Engineer: The target is a HicB family protein from Mycobacteriaceae, possibly just one domain of it: MNLRMKALEYSYRIHWSAGRHGYIATVAEFPALQSEPAQTPHAAVETVMASVIERLHALDVDGASMPLPGYGAAADPRSMLDA

The starting binder is a nanobody, numbered sequentially along its chain: DVQLVESGGGLVQAGGSLRLSCAASGFTFSDHSMYWGRQAPGKGREWVSGISSGGDRTAYASSVKGRFTISRDNAKNTLYLQMNNLKPEDTALYYCVKLRWFREGDEIYIGGIPYWGQGTQVTVSS

Predicted structure:
Amino acid sequence: MNLRMKALEYSYRIHWSAGRHGYIATVAEFPALQSEPAQTPHAAVETVMASVIERLHALDVDGASMPLPGYGAAADPRSMLDA
Amino acid sequence: DVQLVESGGGLVQAGGSLRLSCAASGFTFSDHSMYWGRQAPGKGREWVSGISSGGDRTAYASSVKGRFTISRDNAKNTLYLQMNNLKPEDTALYYCVKLRWFREGDEIYIGGIPYWGQGTQVTVSS
């Protein structure tokens, strides 16, 4: 099972949150997932990617379909963020 | 431009060892997690191993855990894969992988298909 390979192909977005004092990572293909605040962008991505992998594992066990990479991007008006 | 150049592959008998290298340029290597992937003939791409930017966290596919060791030298911009106790099923094209990071104002984005090197062939004979 190559769930980690699939997770590498998803779209991640990281921003600094002054209110939470840390970097927050999100992933377009799983809009409900968000990292806890982290001290580096890399740690934030590692955290949310671990959550993505857990979510993919659950989908795999249930026999449910997984988002295709770029799915959220195609439906998301985020040209300003992709530049 | 981002370049990832793998080397160190070759023909080896089962039980043997190889050390792969990935020379990286065109980005700040020490800022990025790096990964090894492989593709065997007639099969899809398989994730093999990953390493955090500082080298302090590593992960392995179950099929290689205990036999392969990922490492990095941030001073030399080089990623390594030490492969021990090689098996015929390890025969594949091995390539290093980097996610596409870019910054836009206060936001950082990782998107699209990762960068892949051209790969280095590992062939394990019985």
């Amino acid at each position: 099972m190559n769930l980690r390979m699939k997770a590498l192909e998803y779209s991640y977005r990281i921003h600094w949150s002054a209110g939470r004092h840390g970097y927050i990572a999100t992933v377009a293909e799983f809009p409900a997932l968000q990292s806890e605040p982290a001290q580096t962008p890399h740690a934030a991505v590692e955290t949310v990617m671990a959550s993505v992998i857990e979510r993919l594992h659950a989908l795999d066990v249930d026999g449910a379909s997984m988002p295709l990479p770029g799915y959220g991007a195609a439906a998301d008006p985020r040209s300003m963020l992709d530049a | 431009d981002v370049q990832l150049v793998e080397s160190g592959g070759g023909l080896v008998q089962a039980g043997g060892s190889l050390r792969l290298s990935c020379a990286a340029s065109g980005f700040t290597f020490s800022d990025h997690s790096m990964y090894w992937g492989r593709q065997a003939p007639g099969k899809g791409r398989e994730w093999v191993s990953g390493i955090s930017s500082g080298g302090d966290r590593t992960a392995y596919a179950s099929s290689v855990k205990g036999r392969f060791t990922i490492s990095r030298d941030n001073a030399k911009n080089t990623l390594y894969l030490q492969m021990n106790n090689l098996k015929p099923e390890d025969t594949a094209l091995y390539y290093c992988v980097k996610l596409r990071w870019f910054r836009e104002g206060d936001e950082i984005y990782i998107g699209g298909i990762p960068y892949w090197g051209q790969g280095t062939q590992v062939t394990v004979s019985s």

How does it sit?

Analyst: All structures and binding effects here are computed, not measured. CDR3 runs alongside a target strand, where binder Ile108 and Ile110 form backbone hydrogen bonds with Ile14 and Tyr12. Binder Trp101 lies against the target's Ile14, Pro41, His42 and Val45. Binder Glu107 and Arg57 form salt bridges with Arg13 and Glu46, respectively, while Tyr35, Trp47 and Leu99 cover the target helix bearing Met5 and Leu8.

Engineer: What does p.Ile108Phe do in the binder's CDR3?

Analyst: The modelled interaction gets much stronger. Phe108 keeps the backbone bond and the contacts with target Ile14 and Pro41, and also reaches Leu81, while binder Pro114 gains target Leu8. The larger ring probably fills this nonpolar patch better. This becomes the best design so far.

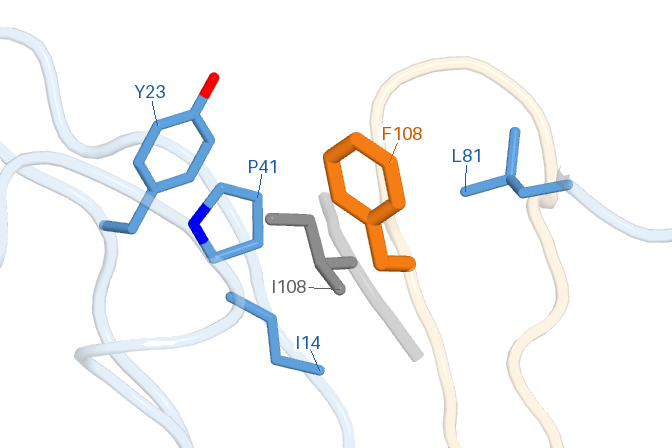
p.Ile108Phe, with the old binder laid onto the new pose, the old side chain gray, the new one orange, and target Ile14, Tyr23, Pro41 and Leu81 blue. Each close-up shows one of several predicted models, with close polar atoms joined by dashes; some don't hold up in repeat predictions, and the text doesn't count them.

Engineer: And p.His32Asn/p.Phe102Tyr/p.Glu104Asp/p.Phe108Ile on top of that?

Analyst: That mutant underperforms badly in silico. In CDR1, Asn32 loosens the contact with target His42. In CDR3, Tyr102 adds target Pro77, and Asp104 trades a salt bridge with Arg13 for one with Arg78, but sits near the like-charged Asp76. Ile108 keeps the ring's partners, though losing its bulk may contribute.

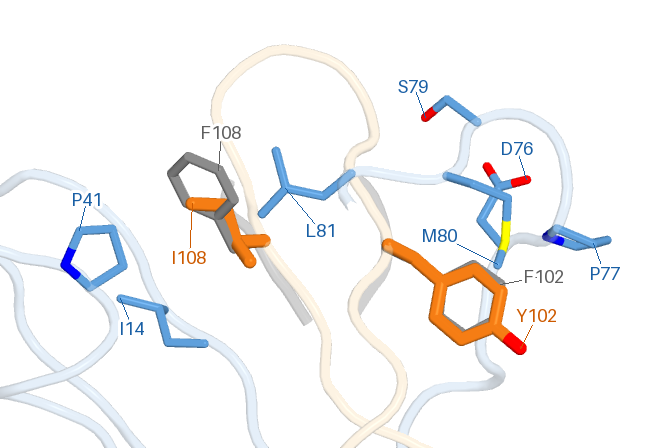
p.Phe108Ile and p.Phe102Tyr near target Ile14, Pro41, Pro77 and Met80.

Engineer: What about p.Val97Ile/p.Lys98Arg/p.Phe108Thr, all in CDR3?

Analyst: It is a far poorer predicted binder, with no reliable placement on the target. Small, polar threonine plausibly suits target Ile14 and Pro41 less than phenylalanine does, but the replacements cannot be separated.

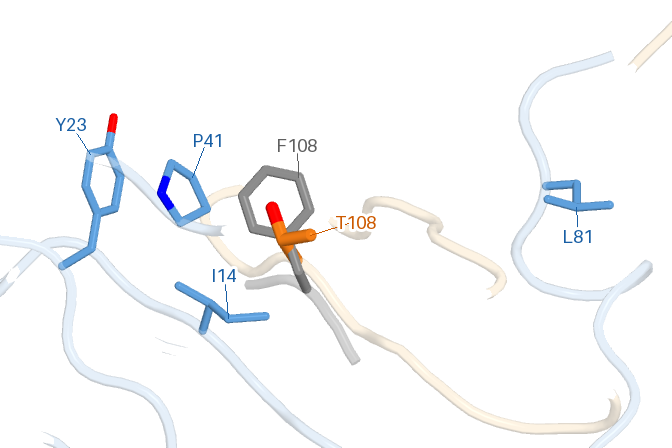
p.Phe108Thr with target Ile14, Tyr23, Pro41 and Leu81.

Engineer: How does p.Val97Ile/p.Glu107Asp/p.Ile113Leu fare?

Analyst: It outperforms in silico and becomes the best design so far. Val97 only grazed target Leu8, whereas the larger Ile97 rests on Met5 and Leu8. Glu107 had been left touching target His15 without its salt bridge; the shorter Asp107 keeps His15 and pairs with Arg13. Leu113 brushes target Glu9, and binder Arg103 and Phe108 lose Leu81. Better packing and charge pairing may both help.

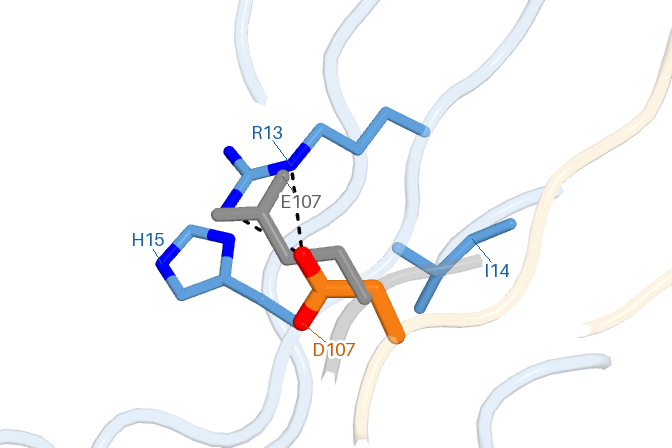
p.Glu107Asp with target Arg13, Ile14 and His15.

Engineer: What happens with p.Arg57Pro/p.Lys98Leu/p.Arg103Gly?

Analyst: The modelled interaction gets far weaker, and no pose is trustworthy. Lys98 and Arg103 had only marginal contacts, but proline removes CDR2's salt bridge to target Glu46. That is a likely cost, although altered loop shape could also matter.

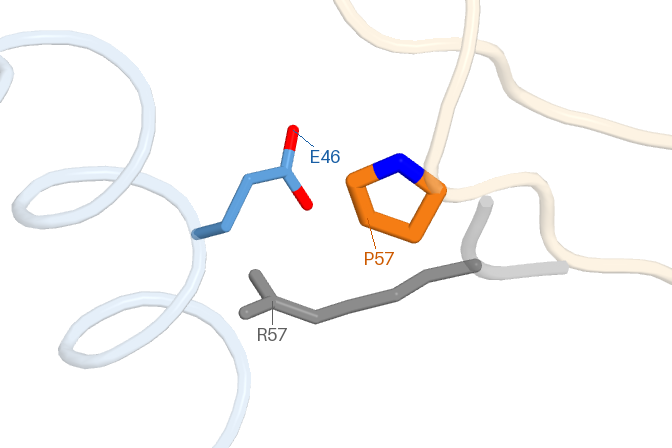
p.Arg57Pro with target Glu46.

Engineer: And p.Ile97Val/p.Asp107Thr/p.Phe108Ile?

Analyst: This is expected to be a much weaker binder. Val97 loses target Met5 and hardly reaches Leu8. Neutral Thr107 touches target Arg13 but cannot form the salt bridge. Ile108 keeps its backbone bond and partners, so any cost there is not evident from the contacts.

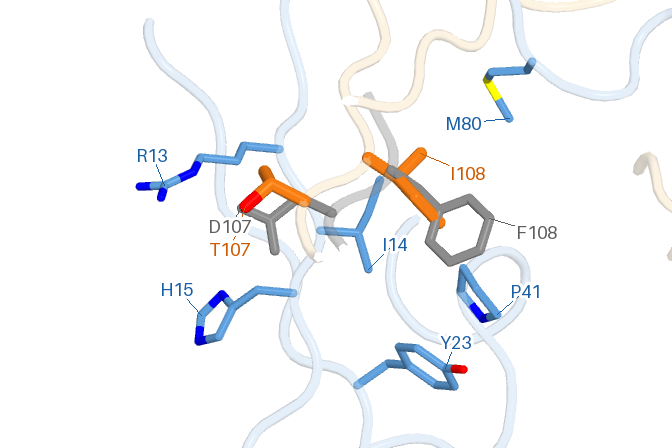
p.Phe108Ile and p.Asp107Thr near target Arg13, Ile14, His15 and Pro41.

Engineer: What does p.Phe102Leu do alone?

Analyst: It underperforms in silico. This CDR3 ring lay against Arg78, Met80 and Leu81 near the target's C-terminus, and leucine retains only Met80. A broad aromatic face seems to cover that stretch better.

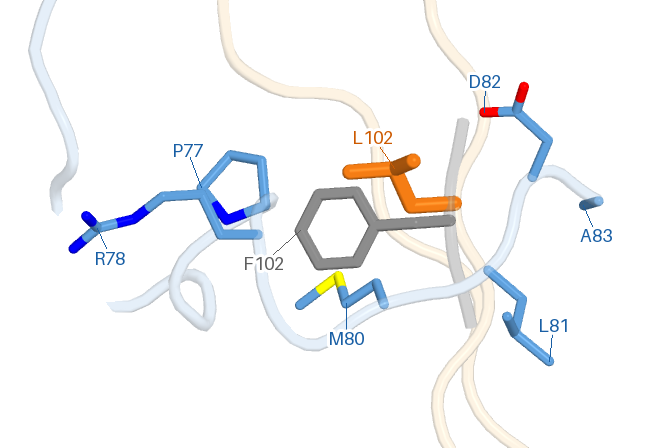
p.Phe102Leu near target Arg78, Met80 and Leu81.

Engineer: And p.Phe102Trp?

Analyst: Predicted binding is about the same. Tryptophan keeps target Leu81 and exchanges Arg78 and Met80 for Ser79. Another aromatic ring apparently serves, with no benefit from extra size, so Phe102 stays.

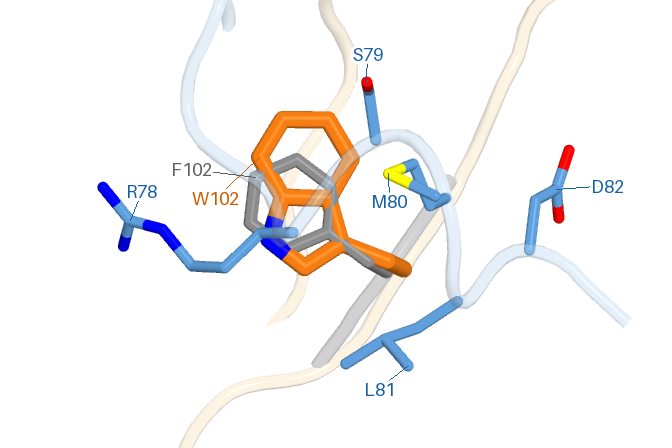
p.Phe102Trp near target Arg78, Ser79, Met80 and Leu81.

Engineer: What about p.Ser53Pro in CDR2?

Analyst: The modelled interaction is essentially unchanged. Serine had no consistent partner, and proline rests on target His42. An added contact need not bring a gain, and this mutant is not kept.

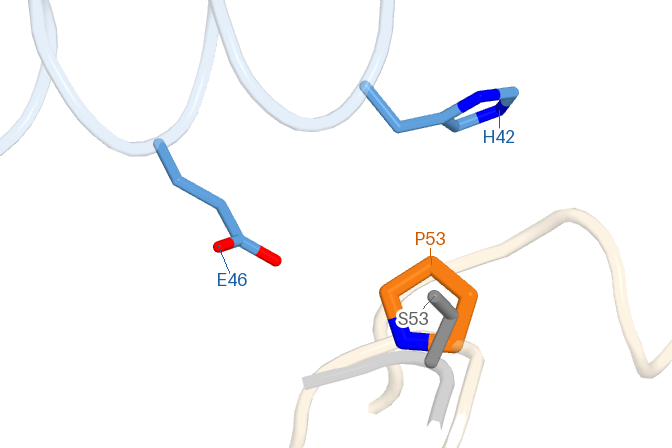
p.Ser53Pro with target His42 and Glu46.

Engineer: How does p.Tyr35Gly/p.Glu104Asn/p.Asp107Ser/p.Leu113Gly come out?

Analyst: It is a much poorer predicted binder, without a dependable pose. The replacements remove the ring against target Leu8 and the charge facing Arg13, while Glu104 and Leu113 had little contact to lose. The new glycines may also loosen the binder's structure.

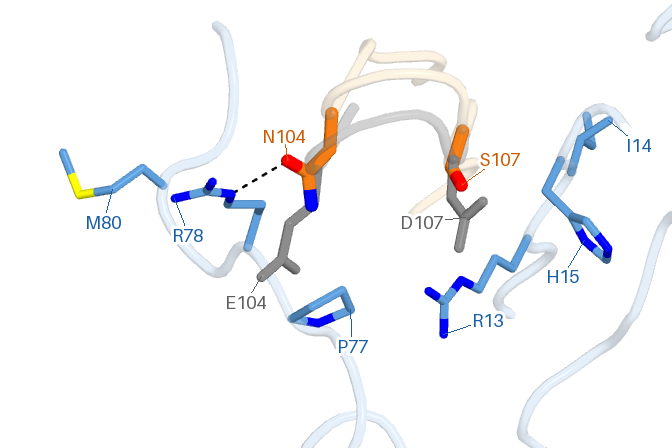
p.Asp107Ser and p.Glu104Asn near target Arg13, His15 and Arg78.

Engineer: And p.Phe27Ala/p.Tyr35Trp/p.Ser52Gly/p.Gly112Ser?

Analyst: In silico, it underperforms by a wide margin. Trp35 keeps target Leu8 and adds Met49, but binder Leu99 loses Leu8, perhaps through crowding. Gly52 gives up a faint contact with target Glu46, and Ala27 and Ser112 only skim the surface. Phe27 often supports CDR1's fold, so the damage could be partly internal.

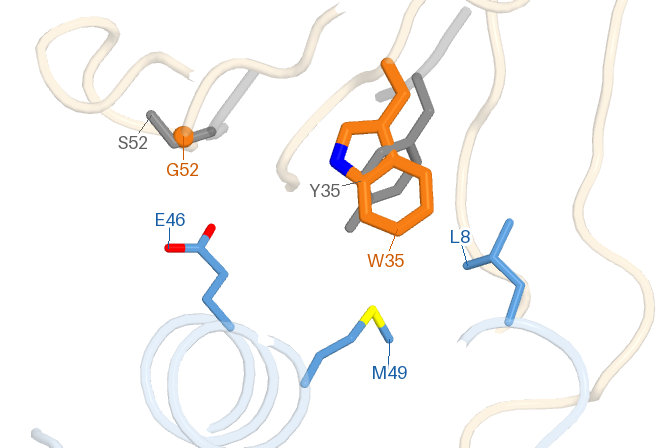
p.Tyr35Trp and p.Ser52Gly with target Leu8, Glu46 and Met49.

Engineer: What of p.Phe102Met/p.Asp107Gly/p.Gly111Glu?

Analyst: The modelled interaction gets weaker. Met102 holds none of the ring's contacts, Gly107 loses the salt bridge, and Glu111 just grazes target Tyr10. Binder Glu104 now pairs with target Arg13, which may soften the loss.

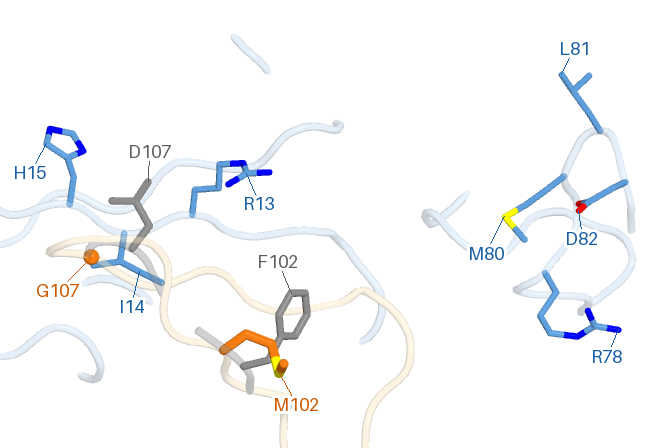
p.Phe102Met and p.Asp107Gly near target Arg13, His15, Met80 and Leu81.

Engineer: And p.Ile97Leu/p.Asp107Gly/p.Phe108Arg/p.Pro114Gly?

Analyst: A far weaker binder is expected, and its placement is uncertain. Arg108 brings charge to a position that faced nonpolar target Ile14 and Pro41. The acid facing Arg13 goes, as does the rigid proline against Leu8 and Glu9, and the side chain on Met5 changes shape. Any of these could contribute.

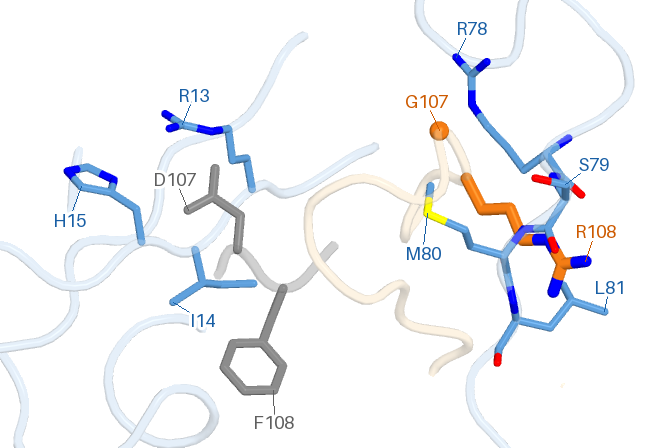
p.Phe108Arg and p.Asp107Gly, with the mutant laid onto the earlier design's pose, near target Arg13, Ile14 and His15.

Engineer: What does p.Arg100Trp/p.Phe102Glu/p.Asp107Met/p.Gly111Leu give?

Analyst: It gives a far poorer predicted binder with no credible pose. Glu102 replaces the ring against target Met80 and Leu81 with a charge, and Met107 cannot pair with Arg13. Positions 100 and 111 had little contact, so the effect of their new bulk is unclear.

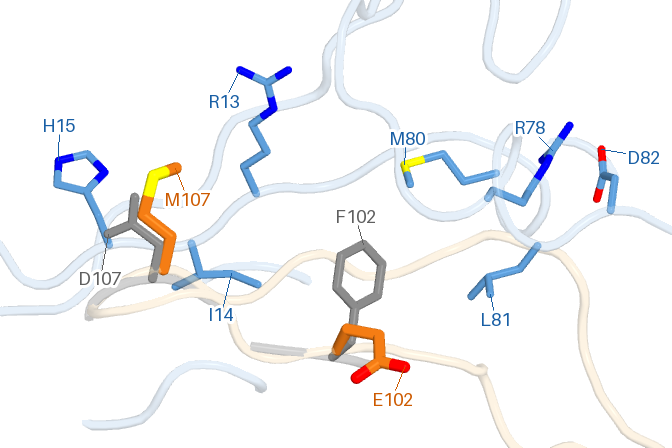
p.Asp107Met and p.Phe102Glu near target Arg13, His15, Met80 and Leu81.

Engineer: How about p.Gly26Ser/p.Trp101Val/p.Phe102Met/p.Tyr109Asp?

Analyst: It underperforms heavily in silico, and the pose shifts. Val101 cannot span tryptophan's patch and loses target Pro41 and His42. Asp109 loses tyrosine's contact with target Arg13, while Ser26 stays off the interface. Met102 now makes backbone bonds to target Tyr12 and Ile14, as Phe108 loses its own and Asp107 loses its salt bridge. This suggests that the large rings help hold CDR3 in register.

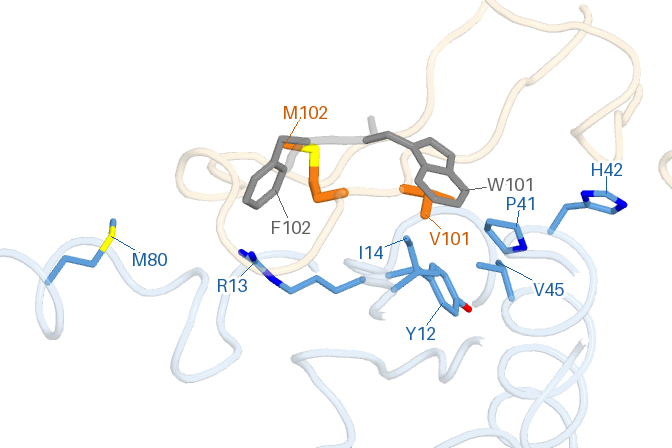
p.Trp101Val and p.Phe102Met near target Tyr12, Ile14, Pro41, His42 and Val45.

Engineer: And p.Ser33Asp/p.Tyr35His/p.Ser53Pro/p.Gly111Lys?

Analyst: The modelled interaction gets stronger, and these replacements are kept. Asp33 and Pro53 both rest on target His42, where the serines had no stable contact. Lys111 lightly brushes target Ser11, Ala73 and Leu81, while His35 and Ile97 ease away from Leu8. Binder Phe108 gains target Tyr23, Arg45 gains Met5, and Leu113 settles on Glu9. Pro53 alone made no real difference, so the gain presumably needs at least one of the others.

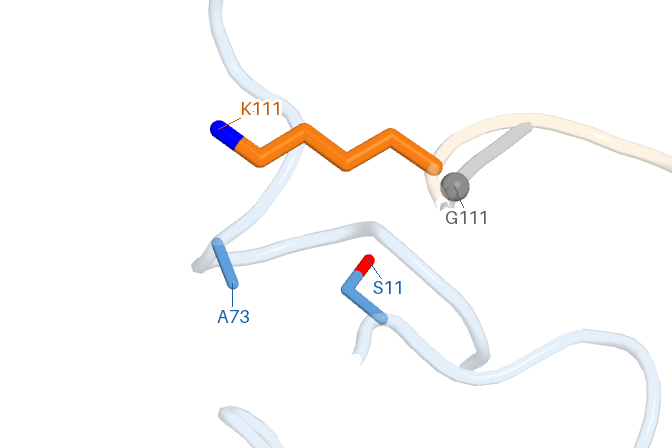
p.Gly111Lys with target Ser11 and Ala73.

Engineer: Which design is best overall?

Analyst: That last mutant, which has a confidently modelled interface and is expected to bind far more strongly than the start. It carries p.Ser33Asp/p.Tyr35His/p.Ser53Pro/p.Val97Ile/p.Glu107Asp/p.Ile108Phe/p.Gly111Lys/p.Ile113Leu.

Its sequence is: DVQLVESGGGLVQAGGSLRLSCAASGFTFSDHDMHWGRQAPGKGREWVSGISPGGDRTAYASSVKGRFTISRDNAKNTLYLQMNNLKPEDTALYYCIKLRWFREGDDFYIKGLPYWGQGTQVTVSS

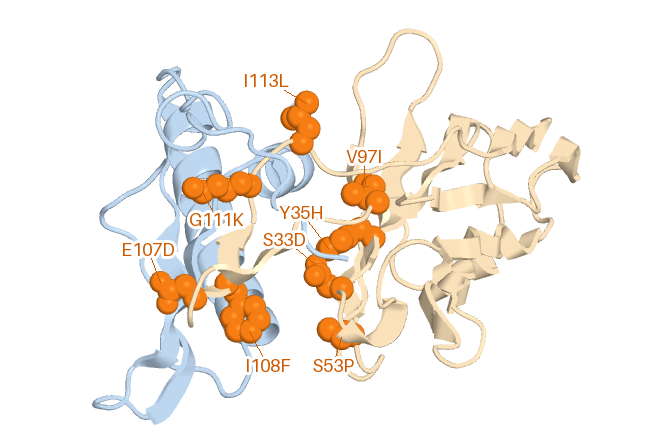
The final complex, with the target pale blue, the binder pale orange and side chains that differ from the start as orange spheres.

Engineer: So what does this target want from a binder?

Analyst: The predictions favor a CDR3 whose backbone pairs with target Tyr12 and Ile14 through positions 110 and 108, with large nonpolar side chains around that pairing. Phenylalanine at 108, against target Ile14, Tyr23 and Pro41, is the clearest single gain. Trp101 covers the neighboring patch out to target His42 and Val45. Position 102 prefers an aromatic ring to leucine, although its contacts do not persist in the final model.

With less certainty, since these positions changed in groups, the predictions favor aspartate at 107 for target Arg13, arginine at 57 for Glu46, and Asp33 with Pro53 around His42. Binder Trp47, Ile97 and Leu99 supply nonpolar cover for target Met5 and Leu8.

The combinations to avoid, by these predictions, shrink the rings at 101 or 108, put charge at 102 or 108, or remove the salt bridges to target Arg13 and Glu46.